# Designing an antibody Fv against an arthropod collagen alpha-1(XI) chain-like protein

The target is an arthropod collagen alpha-1(XI) chain-like protein, possibly one domain of it: MPYDAVYVYCNMSSGGETCVFPDIHSSQMPNIPWRKEGDKTDWYSNLRGGFKITYETVGPVQMNFLRLLSQNGYQNFTYTCINSAAWFNAKSNSYDMAVKFMGENSIQFSSEQGSPKVDVLVDGCKTRKSKSETVFEIRTNKLDSLPLTDFYPIDYGLPHQAFGFEVGPVCFK

The starting Fv, with heavy (HC) and light (LC) chains each numbered sequentially: VH: QVQLVQSGAEVKKPGASVKVSCETSGYSFKYYEISWVRQAPGHGLEWMGWIFPLKGTTNYAQKLQGRVTMTTDTSTSTAYMELRSLRSDDTAVYYCARSDPPLFFLDYWGQGTLVTVSS VL: DIQMTQSPSSVSASVGDRVTITCRASQGIYNDLAWFQHKPGKAPKLLIYAASSLQSGVPSRFSGSGSGTDFTLTISSLQPEDFATYYCQQHLRDPYTFGQGTRLEIK

Folding the sequences together gives this model.
Amino acid sequence: MPYDAVYVYCNMSSGGETCVFPDIHSSQMPNIPWRKEGDKTDWYSNLRGGFKITYETVGPVQMNFLRLLSQNGYQNFTYTCINSAAWFNAKSNSYDMAVKFMGENSIQFSSEQGSPKVDVLVDGCKTRKSKSETVFEIRTNKLDSLPLTDFYPIDYGLPHQAFGFEVGPVCFK
Amino acid sequence: QVQLVQSGAEVKKPGASVKVSCETSGYSFKYYEISWVRQAPGHGLEWMGWIFPLKGTTNYAQKLQGRVTMTTDTSTSTAYMELRSLRSDDTAVYYCARSDPPLFFLDYWGQGTLVTVSS
Amino acid sequence: DIQMTQSPSSVSASVGDRVTITCRASQGIYNDLAWFQHKPGKAPKLLIYAASSLQSGVPSRFSGSGSGTDFTLTISSLQPEDFATYYCQQHLRDPYTFGQGTRLEIK
């Protein structure tokens, strides 16, 4: 067993789920008008000043133990926006600007056919209005695909555009 | 409160090297870039480069390529700038400044370190 | 490289005056422009970022405007503590160049 104590949140009002919060310094960003270097997109962790979402309060052995004791897992991700589509792009009537997610074991979540399921609880960013949000939920019984460690923003780079994010806890039940 | 505290003034001869330290406190050091900026007497501010401690990535002003090295020590939350092959026109006040991602404007500055290069 | 040109190079003004300093970029920088106040023997202090956003703790008499290539810093009612040199800096891309500075003197 690792030397360190496990710091988790137990939500007994939801039937006894166990949740692990991401490290605070890697889990959120306010709306910022991010610029593209060289007019290309990339994973957030590869952008200048970007980084992976980390969960260092729980070691990898302890995280795997939580998965083994559970049947299902979920995690929410909120994309905040100013004139930036997150999923559906109402202007093009398509998912051409949909963000992607990276989970554990290099498992990706996207809008593409054949991707693991991505639930969109609220899609406020689809009209590309000022200040809105899109709330994603990844819910799966393939627990080794969680938690989320990265995302791939698409619709940004112009002065009138901004995005931010907030990563919710990964929960196992 | 964010603080950047720099090492003291230095006097060097041409051809020598100088290493200026910038000890930070009051924020998560490794998640913000540190830029270095200098001001020669009678001149304006000149950007020298930045370092991102989390990734160890750097970007140096082209005129200083090959002469400057920026490093960090995350255990002490300290950034370093080393300038080699000093010339008299390297006489300046050297500043470190924190860069606020993702726009990378310089929000908090160190007090400055005077480096004098004279024969 | 993006050159930043400030004008005027110096200004002499009285307390209560409205002072305007301009900064021109050699090419478009959107709104990625910052303004700094620099007093002798002190560190530069960020006033404005993203052309018009006021940094926390900066008095509201300071304001910024502009986009593209032409930018302004305005002090609406000059105070004795505003004696300083003011610099603009583009923060779009490296090298993150500064203007040459504007010295503001107060009687």

Every structure and outcome here comes from computational prediction, and none has been measured.

## The aromatic side chains around target Arg48

What happens to target engagement with glutamate in place of both HC Trp50 and LC Asn31?

Result: Much weaker engagement is predicted. In the parent, the best design so far, HC Trp50 lies against target Arg48 and LC Asn31 hydrogen-bonds to target Arg35. Glutamates might seem natural partners for arginines, but this variant cannot be placed reliably on the target. Losing the broad indole surface may cost more than the charges repay.

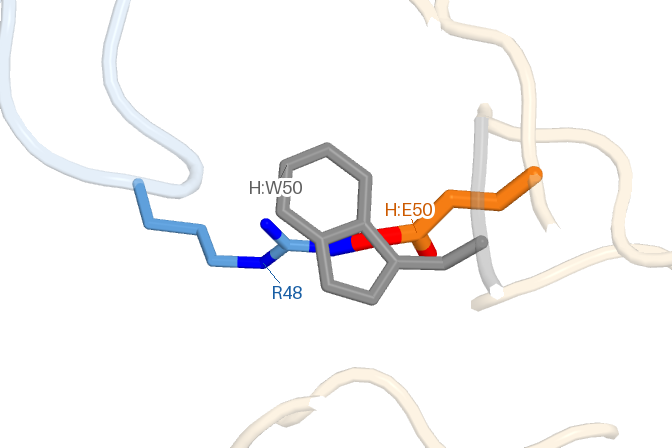
Glutamate in place of HC Trp50 near target Arg48, with the old side chain gray, the new one orange and the target blue. Throughout, dashed lines are the polar contacts of just the one model drawn; the text counts only contacts that most of the models share.

In what direction, if any, would tyrosine in place of HC Phe104 move binding?

Result: Downward, by prediction. The parent's ring, in CDR-H3, rests on target Arg48 and Gly49. Tyrosine adds only a hydroxyl, which may lack room or a partner there, though the variant's pose is too uncertain to tell.

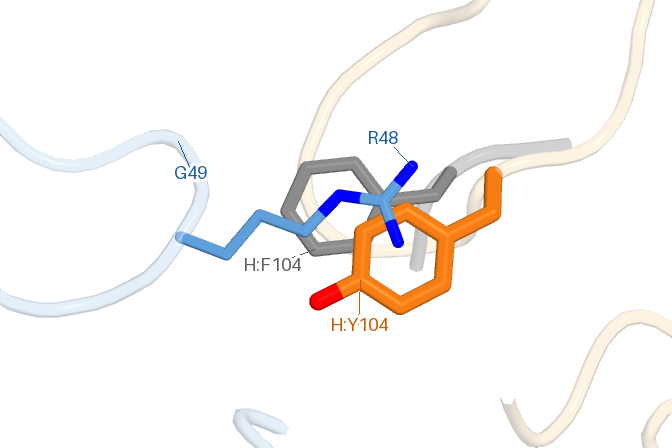
Tyrosine in place of HC Phe104, with target Arg48 and Gly49.

Does complementarity improve with glutamate in place of HC Trp50, glutamine in place of HC Lys55 and asparagine in place of HC Phe104?

Result: No, modelled binding worsens sharply. Two rings flanking target Arg48 disappear, along with the lysine that hydrogen-bonds to the backbone of target Ser45, Leu47 and Gly50. Shorter, neutral glutamine would probably struggle to replace those bonds. No dependable pose emerges, and any of the losses could be responsible.

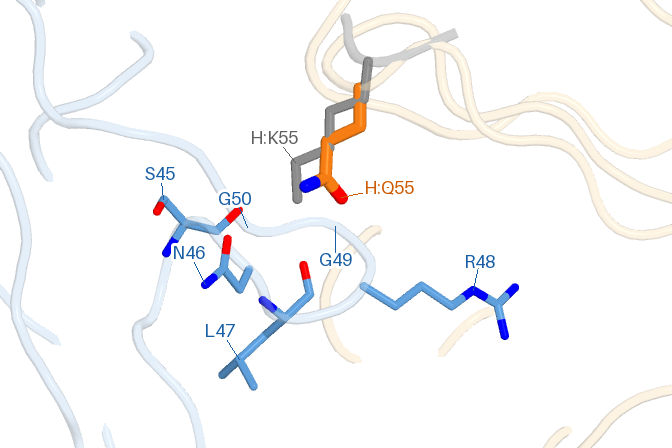
Glutamine in place of HC Lys55, overlaid on the parent's pose, with target Ser45 through Gly50.

## CDR-H1, CDR-H2 and their light-chain companions

How would threonine in place of HC Tyr31 affect engagement?

Result: Far weaker engagement is expected. This CDR-H1 tyrosine nestles against target His25 and Phe51. Its replacement alone leaves the complex poorly defined, suggesting that a small, branched side chain cannot cover the patch as a ring does.

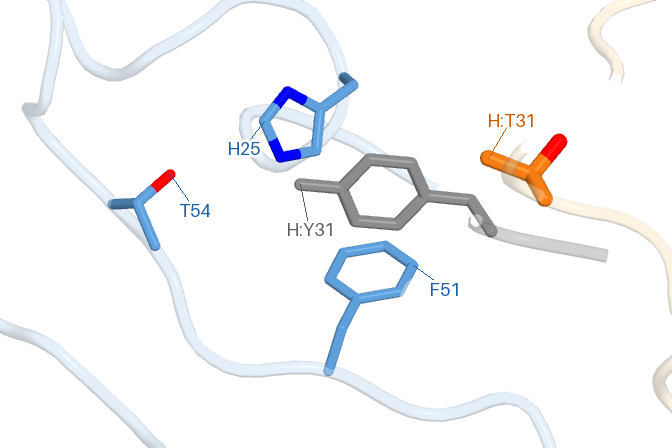
Threonine in place of HC Tyr31, with target His25, Phe51 and Thr54.

Which way would binding move with glutamine in place of HC Tyr31 and valine in place of HC Glu33?

Result: Steeply downward in the prediction. The ring beside target His25 and Phe51 goes again, and valine cannot reproduce the salt bridge from HC Glu33 to target Arg48. Both losses plausibly matter, but the new contacts are unresolved.

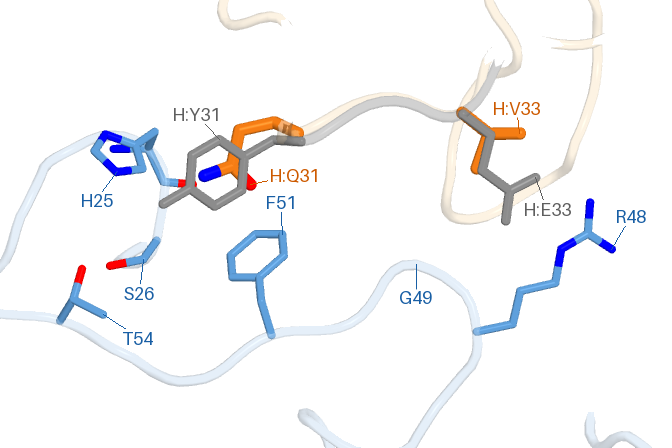
Glutamine in place of HC Tyr31 and valine in place of HC Glu33, overlaid on the parent's pose near target His25, Arg48 and Phe51.

Does the fit improve with phenylalanine in place of HC Leu54 and isoleucine in place of LC Leu92?

Result: No, predicted binding is much worse. HC Leu54 touches target Phe51, while LC Leu92 touches target Arg35. Both replacements remain hydrophobic, yet the variant finds no convincing placement. Shape may be the trouble, whether from the rigid ring or from branching nearer the backbone.

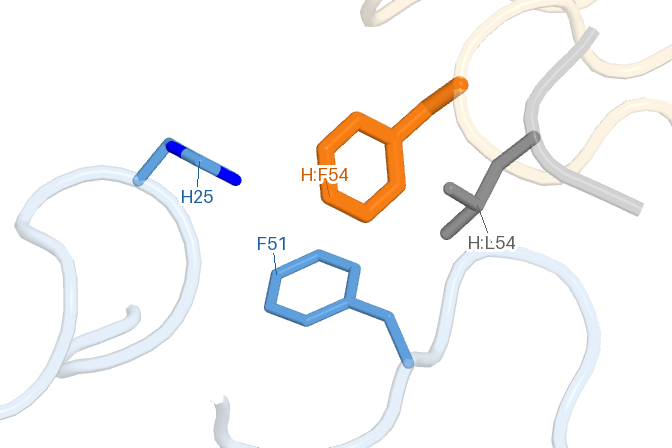
Phenylalanine in place of HC Leu54, with target His25 and Phe51.

What follows for engagement from aspartate in place of HC Trp50?

Result: Weaker engagement is predicted. Here the CDR-H2 tryptophan changes on its own, and the pose again becomes uncertain. As the glutamate variants also suggest, target Arg48 seems to prefer an aromatic face to an acid at this position.

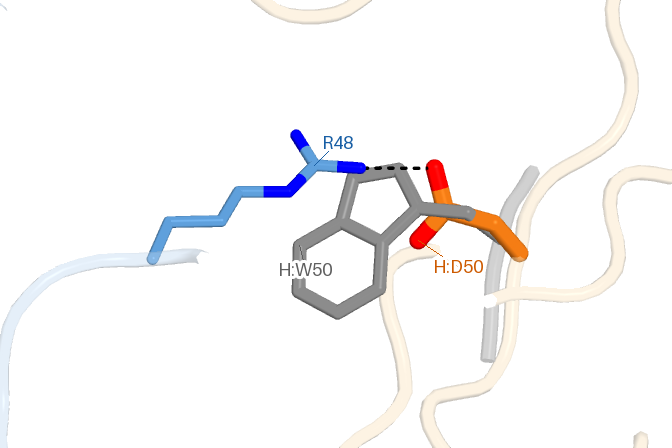
Aspartate in place of HC Trp50, with target Arg48.

Where would binding go with arginine in place of HC Glu33, isoleucine in place of HC Leu54 and tryptophan in place of LC Tyr30?

Result: Far downward, as computed. The acid paired with target Arg48 becomes a positive charge, making repulsion a reasonable suspect. However, the side chains meeting target Phe51 and Pro159 also change shape, and there is no trustworthy structure to examine.

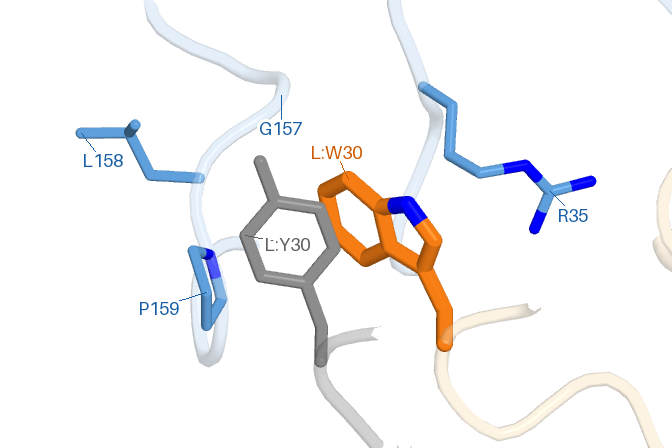
Tryptophan in place of LC Tyr30, with target Arg35, Gly157, Leu158 and Pro159.

Is complementarity better with methionine in place of HC Leu54 and arginine in place of LC Leu92?

Result: Yes, predicted binding improves, and this variant becomes the parent. HC Met54 keeps the contact with target Phe51, which HC Phe52 now also reaches. HC Ser28 gains a hydrogen bond to target His25, and HC Lys30 a salt bridge to target Glu56.

LC Arg92 lies against target Arg35 as leucine did, despite their like charges. Flexible methionine may let the heavy-chain loops settle, but neither substitution can be credited alone.

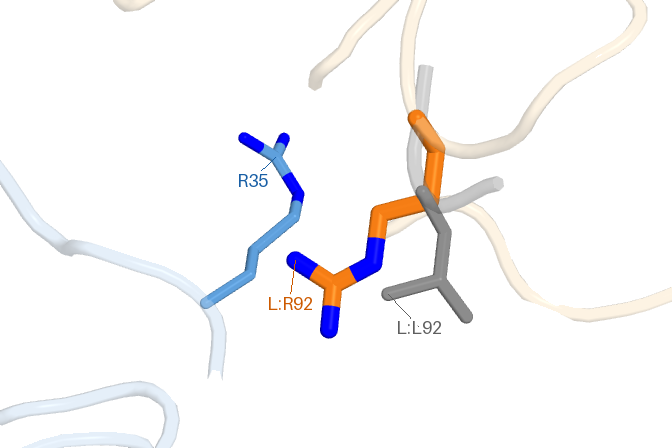
Arginine in place of LC Leu92, with target Arg35.

## The surface facing target Arg35 and Arg48 to Phe51

What becomes of engagement with glutamine in place of HC Glu33, leucine in place of HC Phe52 and threonine in place of HC Phe104?

Result: It is expected to weaken. HC Gln33 only grazes target Arg48, with no salt bridge. HC Leu52 leaves target Phe51 and just brushes Gly49, while HC Thr104 trades target Arg48 and Gly49 for Arg35.

The new bonds from HC Ser28 and Lys30 vanish, as does HC Tyr31's contact with target Phe51. Fresh contacts from HC Pro101, HC Pro102 and LC Tyr30 apparently cannot compensate.

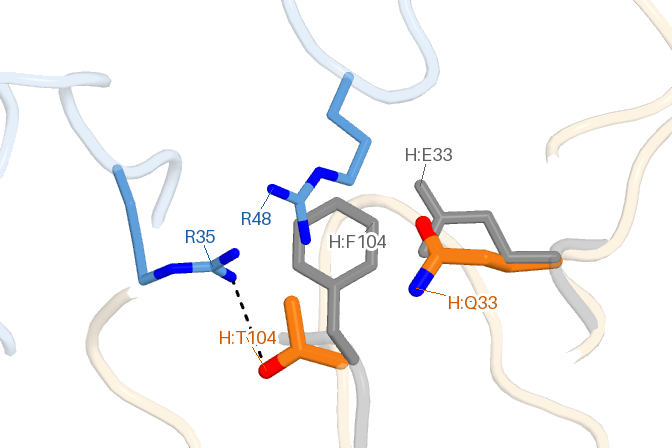
Threonine in place of HC Phe104 and glutamine in place of HC Glu33 near target Arg35 and Arg48, with the parent overlaid on the new pose.

In what direction would alanine in place of HC Ser99 and tyrosine in place of LC Arg92 move binding?

Result: Downward, according to the prediction. Neither residue at HC position 99 touches the target consistently. LC Tyr92 removes the like-charge pairing with target Arg35 but also gives up the contact. HC Lys30 loses its salt bridge, and HC Phe52 parts from target Phe51. Removing an apparent repulsion is evidently no guarantee of a gain.

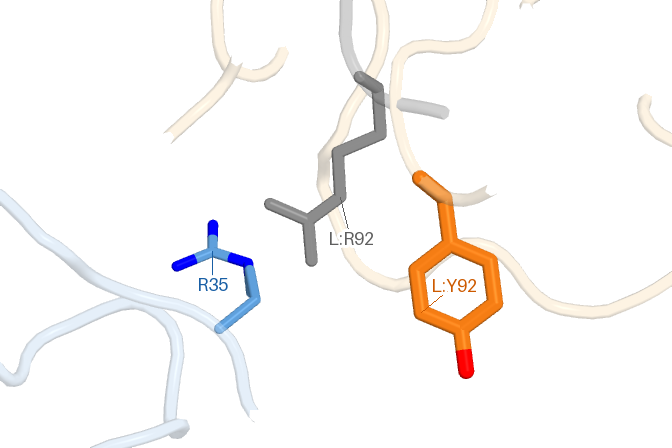
Tyrosine in place of LC Arg92, with target Arg35.

Does the interface fit better with tyrosine in place of HC Glu33 and leucine in place of HC Lys55?

Result: No, computed binding worsens greatly. Tyrosine cannot form the salt bridge to target Arg48, and leucine's side chain cannot hydrogen-bond to the backbone of target Ser45, Leu47 and Gly50. The variant has no settled pose, perhaps because these charged residues help position the target loop.

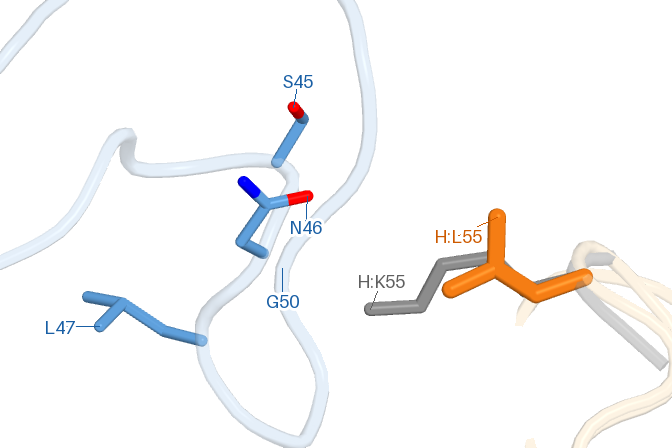
Leucine in place of HC Lys55, overlaid on the parent's pose, with target Ser45, Asn46, Leu47 and Gly50.

What would tyrosine in place of HC Phe52 do to engagement?

Result: Much weaker engagement is predicted. The parent's ring sits against target Gly49 and Phe51. Glycine allows a close approach to the backbone, so an added hydroxyl may be crowded or buried without a partner. That remains an inference, since the variant's placement is unreliable.

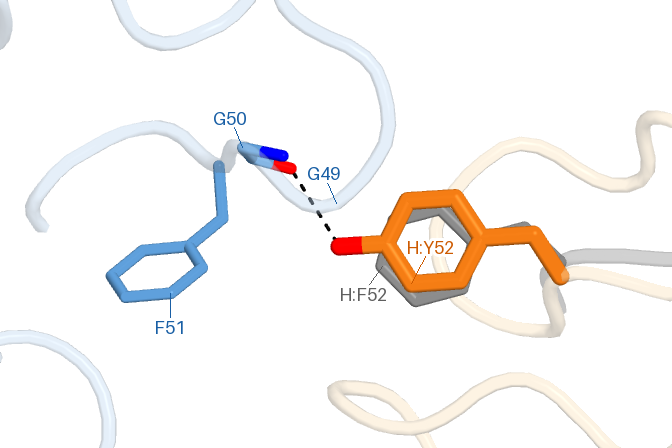
Tyrosine in place of HC Phe52, with target Gly49, Gly50 and Phe51.

Which way would proline in place of HC Glu33 and valine in place of LC Tyr96 shift binding?

Result: Sharply downward, as modelled. Both parent residues hold target Arg48, the glutamate by a salt bridge and the tyrosine by a hydrogen bond and close packing. Neither replacement offers those polar interactions, and proline may also strain the backbone. The new arrangement is unresolved.

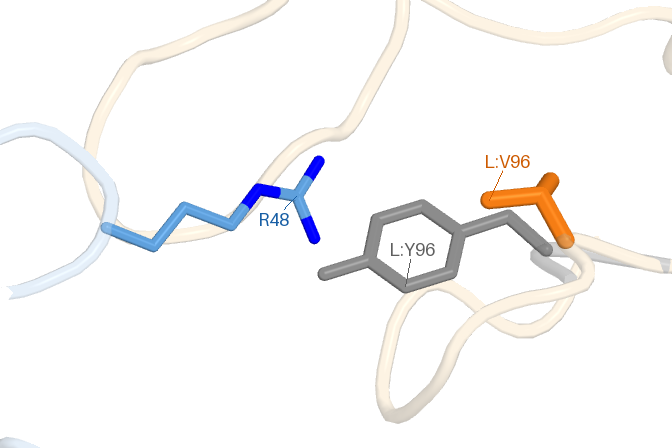
Valine in place of LC Tyr96, overlaid on the parent's pose, with target Arg48.

## CDR-H3 and the neighbouring light-chain loops

Does tyrosine in place of LC His91 improve complementarity?

Result: Yes, predicted binding improves, and the substitution is carried forward. Neither residue at this CDR-L3 position makes a consistent target contact in this comparison, so the contacts do not explain the gain. The larger ring might support nearby loops.

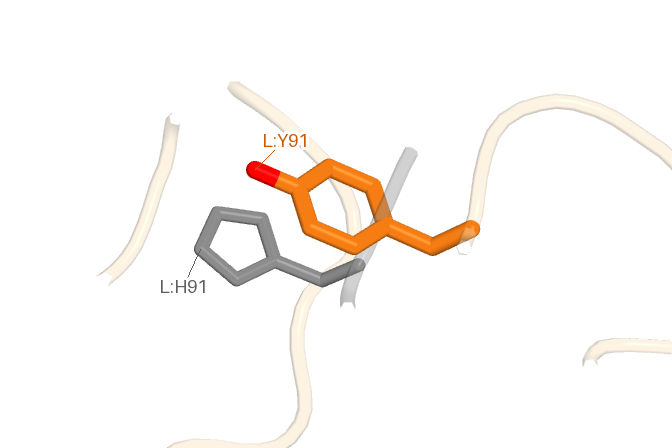
Tyrosine in place of LC His91, with no target residue close enough to show.

How would engagement respond to proline in place of HC Asp100, glutamine in place of HC Leu103 and tryptophan in place of LC Asp32?

Result: Much stronger engagement is predicted, and all three enter the parent. LC Trp32 exchanges a salt bridge to target Arg35 for broad contact across target Pro33, Trp34 and Arg35. HC Gln103 hydrogen-bonds to the backbone of target Pro33, which leucine had only skimmed.

HC Pro100, like the aspartate, has no regular target contact, though it may stiffen CDR-H3. HC Pro101 now reaches target Met29, HC Pro102 target Trp34, and HC Lys55 target Phe51. LC Arg92's charge is no longer close to target Arg35, while LC Tyr96 stops resting on target Arg48. The gain belongs to the combination.

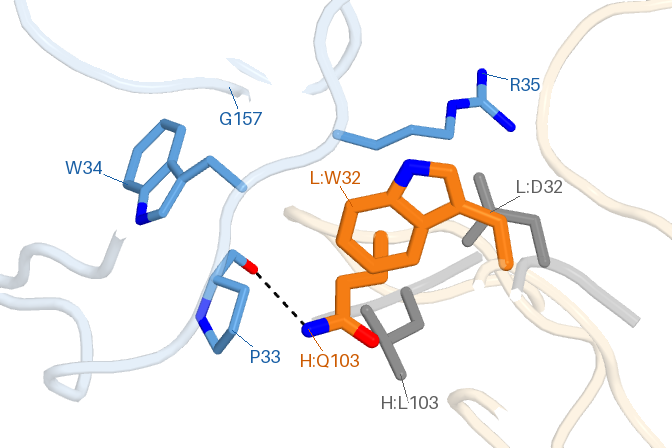
Tryptophan in place of LC Asp32 and glutamine in place of HC Leu103, with target Pro33, Trp34, Arg35 and Gly157.

In what direction would glutamate in place of HC Pro102 and leucine in place of HC Phe104 move binding?

Result: Far downward, by prediction. HC Pro102 fits against target Met29, Ile32 and Trp34 and shares a backbone hydrogen bond with target Arg35. HC Phe104 spans target Arg35, Arg48 and Gly49. No clear pose survives, possibly because a charge enters a hydrophobic patch, the loop loosens or the arginines lose their aromatic partner.

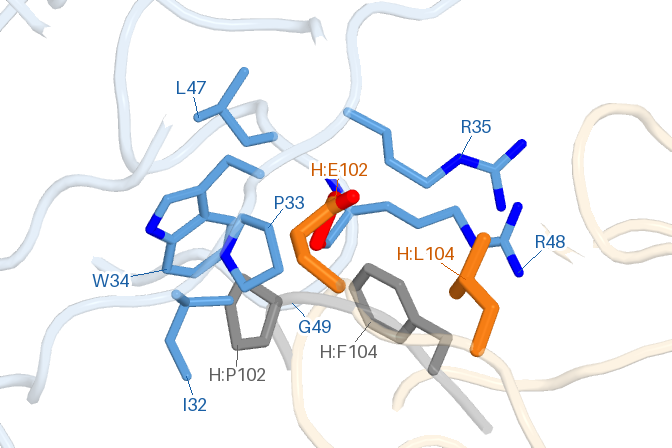
Glutamate in place of HC Pro102 and leucine in place of HC Phe104, with target Ile32 through Arg35 and Leu47 through Gly49.

## The whole interface

The best design carries HC Met54, Pro100 and Gln103 with LC Trp32, Tyr91 and Arg92. It has a confidently modelled interface and is predicted to bind far better than the start.

Its sequence: VH: QVQLVQSGAEVKKPGASVKVSCETSGYSFKYYEISWVRQAPGHGLEWMGWIFPMKGTTNYAQKLQGRVTMTTDTSTSTAYMELRSLRSDDTAVYYCARSPPPQFFLDYWGQGTLVTVSS VL: DIQMTQSPSSVSASVGDRVTITCRASQGIYNWLAWFQHKPGKAPKLLIYAASSLQSGVPSRFSGSGSGTDFTLTISSLQPEDFATYYCQQYRRDPYTFGQGTRLEIK

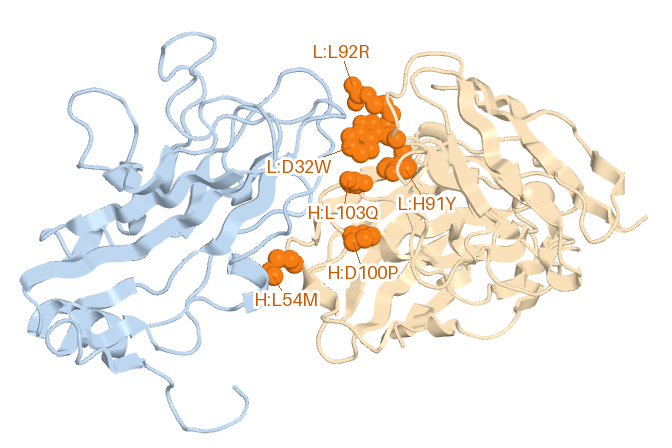
The final complex, with the target pale blue, the binder pale orange and side chains that differ from the start as orange spheres.

Around target Arg48, the predictions favor both aromatic faces and acids: HC Trp50 and Phe104 supply the rings, while HC Glu33 and LC Asp94 form salt bridges. Nearby, they favor HC Lys55 reaching the target backbone and HC Phe52 against target Gly49. Target His25 and Phe51 suit an aromatic HC Tyr31, with flexible HC Met54 also meeting Phe51.

From target Met29 to Arg35, they favor broad packing and backbone hydrogen bonds, supplied by a proline-rich CDR-H3, HC Gln103 and LC Trp32. Target Arg35 appears not to need a salt bridge, and in the best design it hydrogen-bonds to LC Tyr96 and the backbone of LC Tyr91.

The clearest things to avoid, each tested alone, are aspartate at HC 50, threonine at HC 31 and an added ring hydroxyl at HC 52 or 104. Every variant replacing HC Glu33, Lys55 or Pro102 is also predicted to bind worse, although always alongside other substitutions, so the predictions favor keeping them.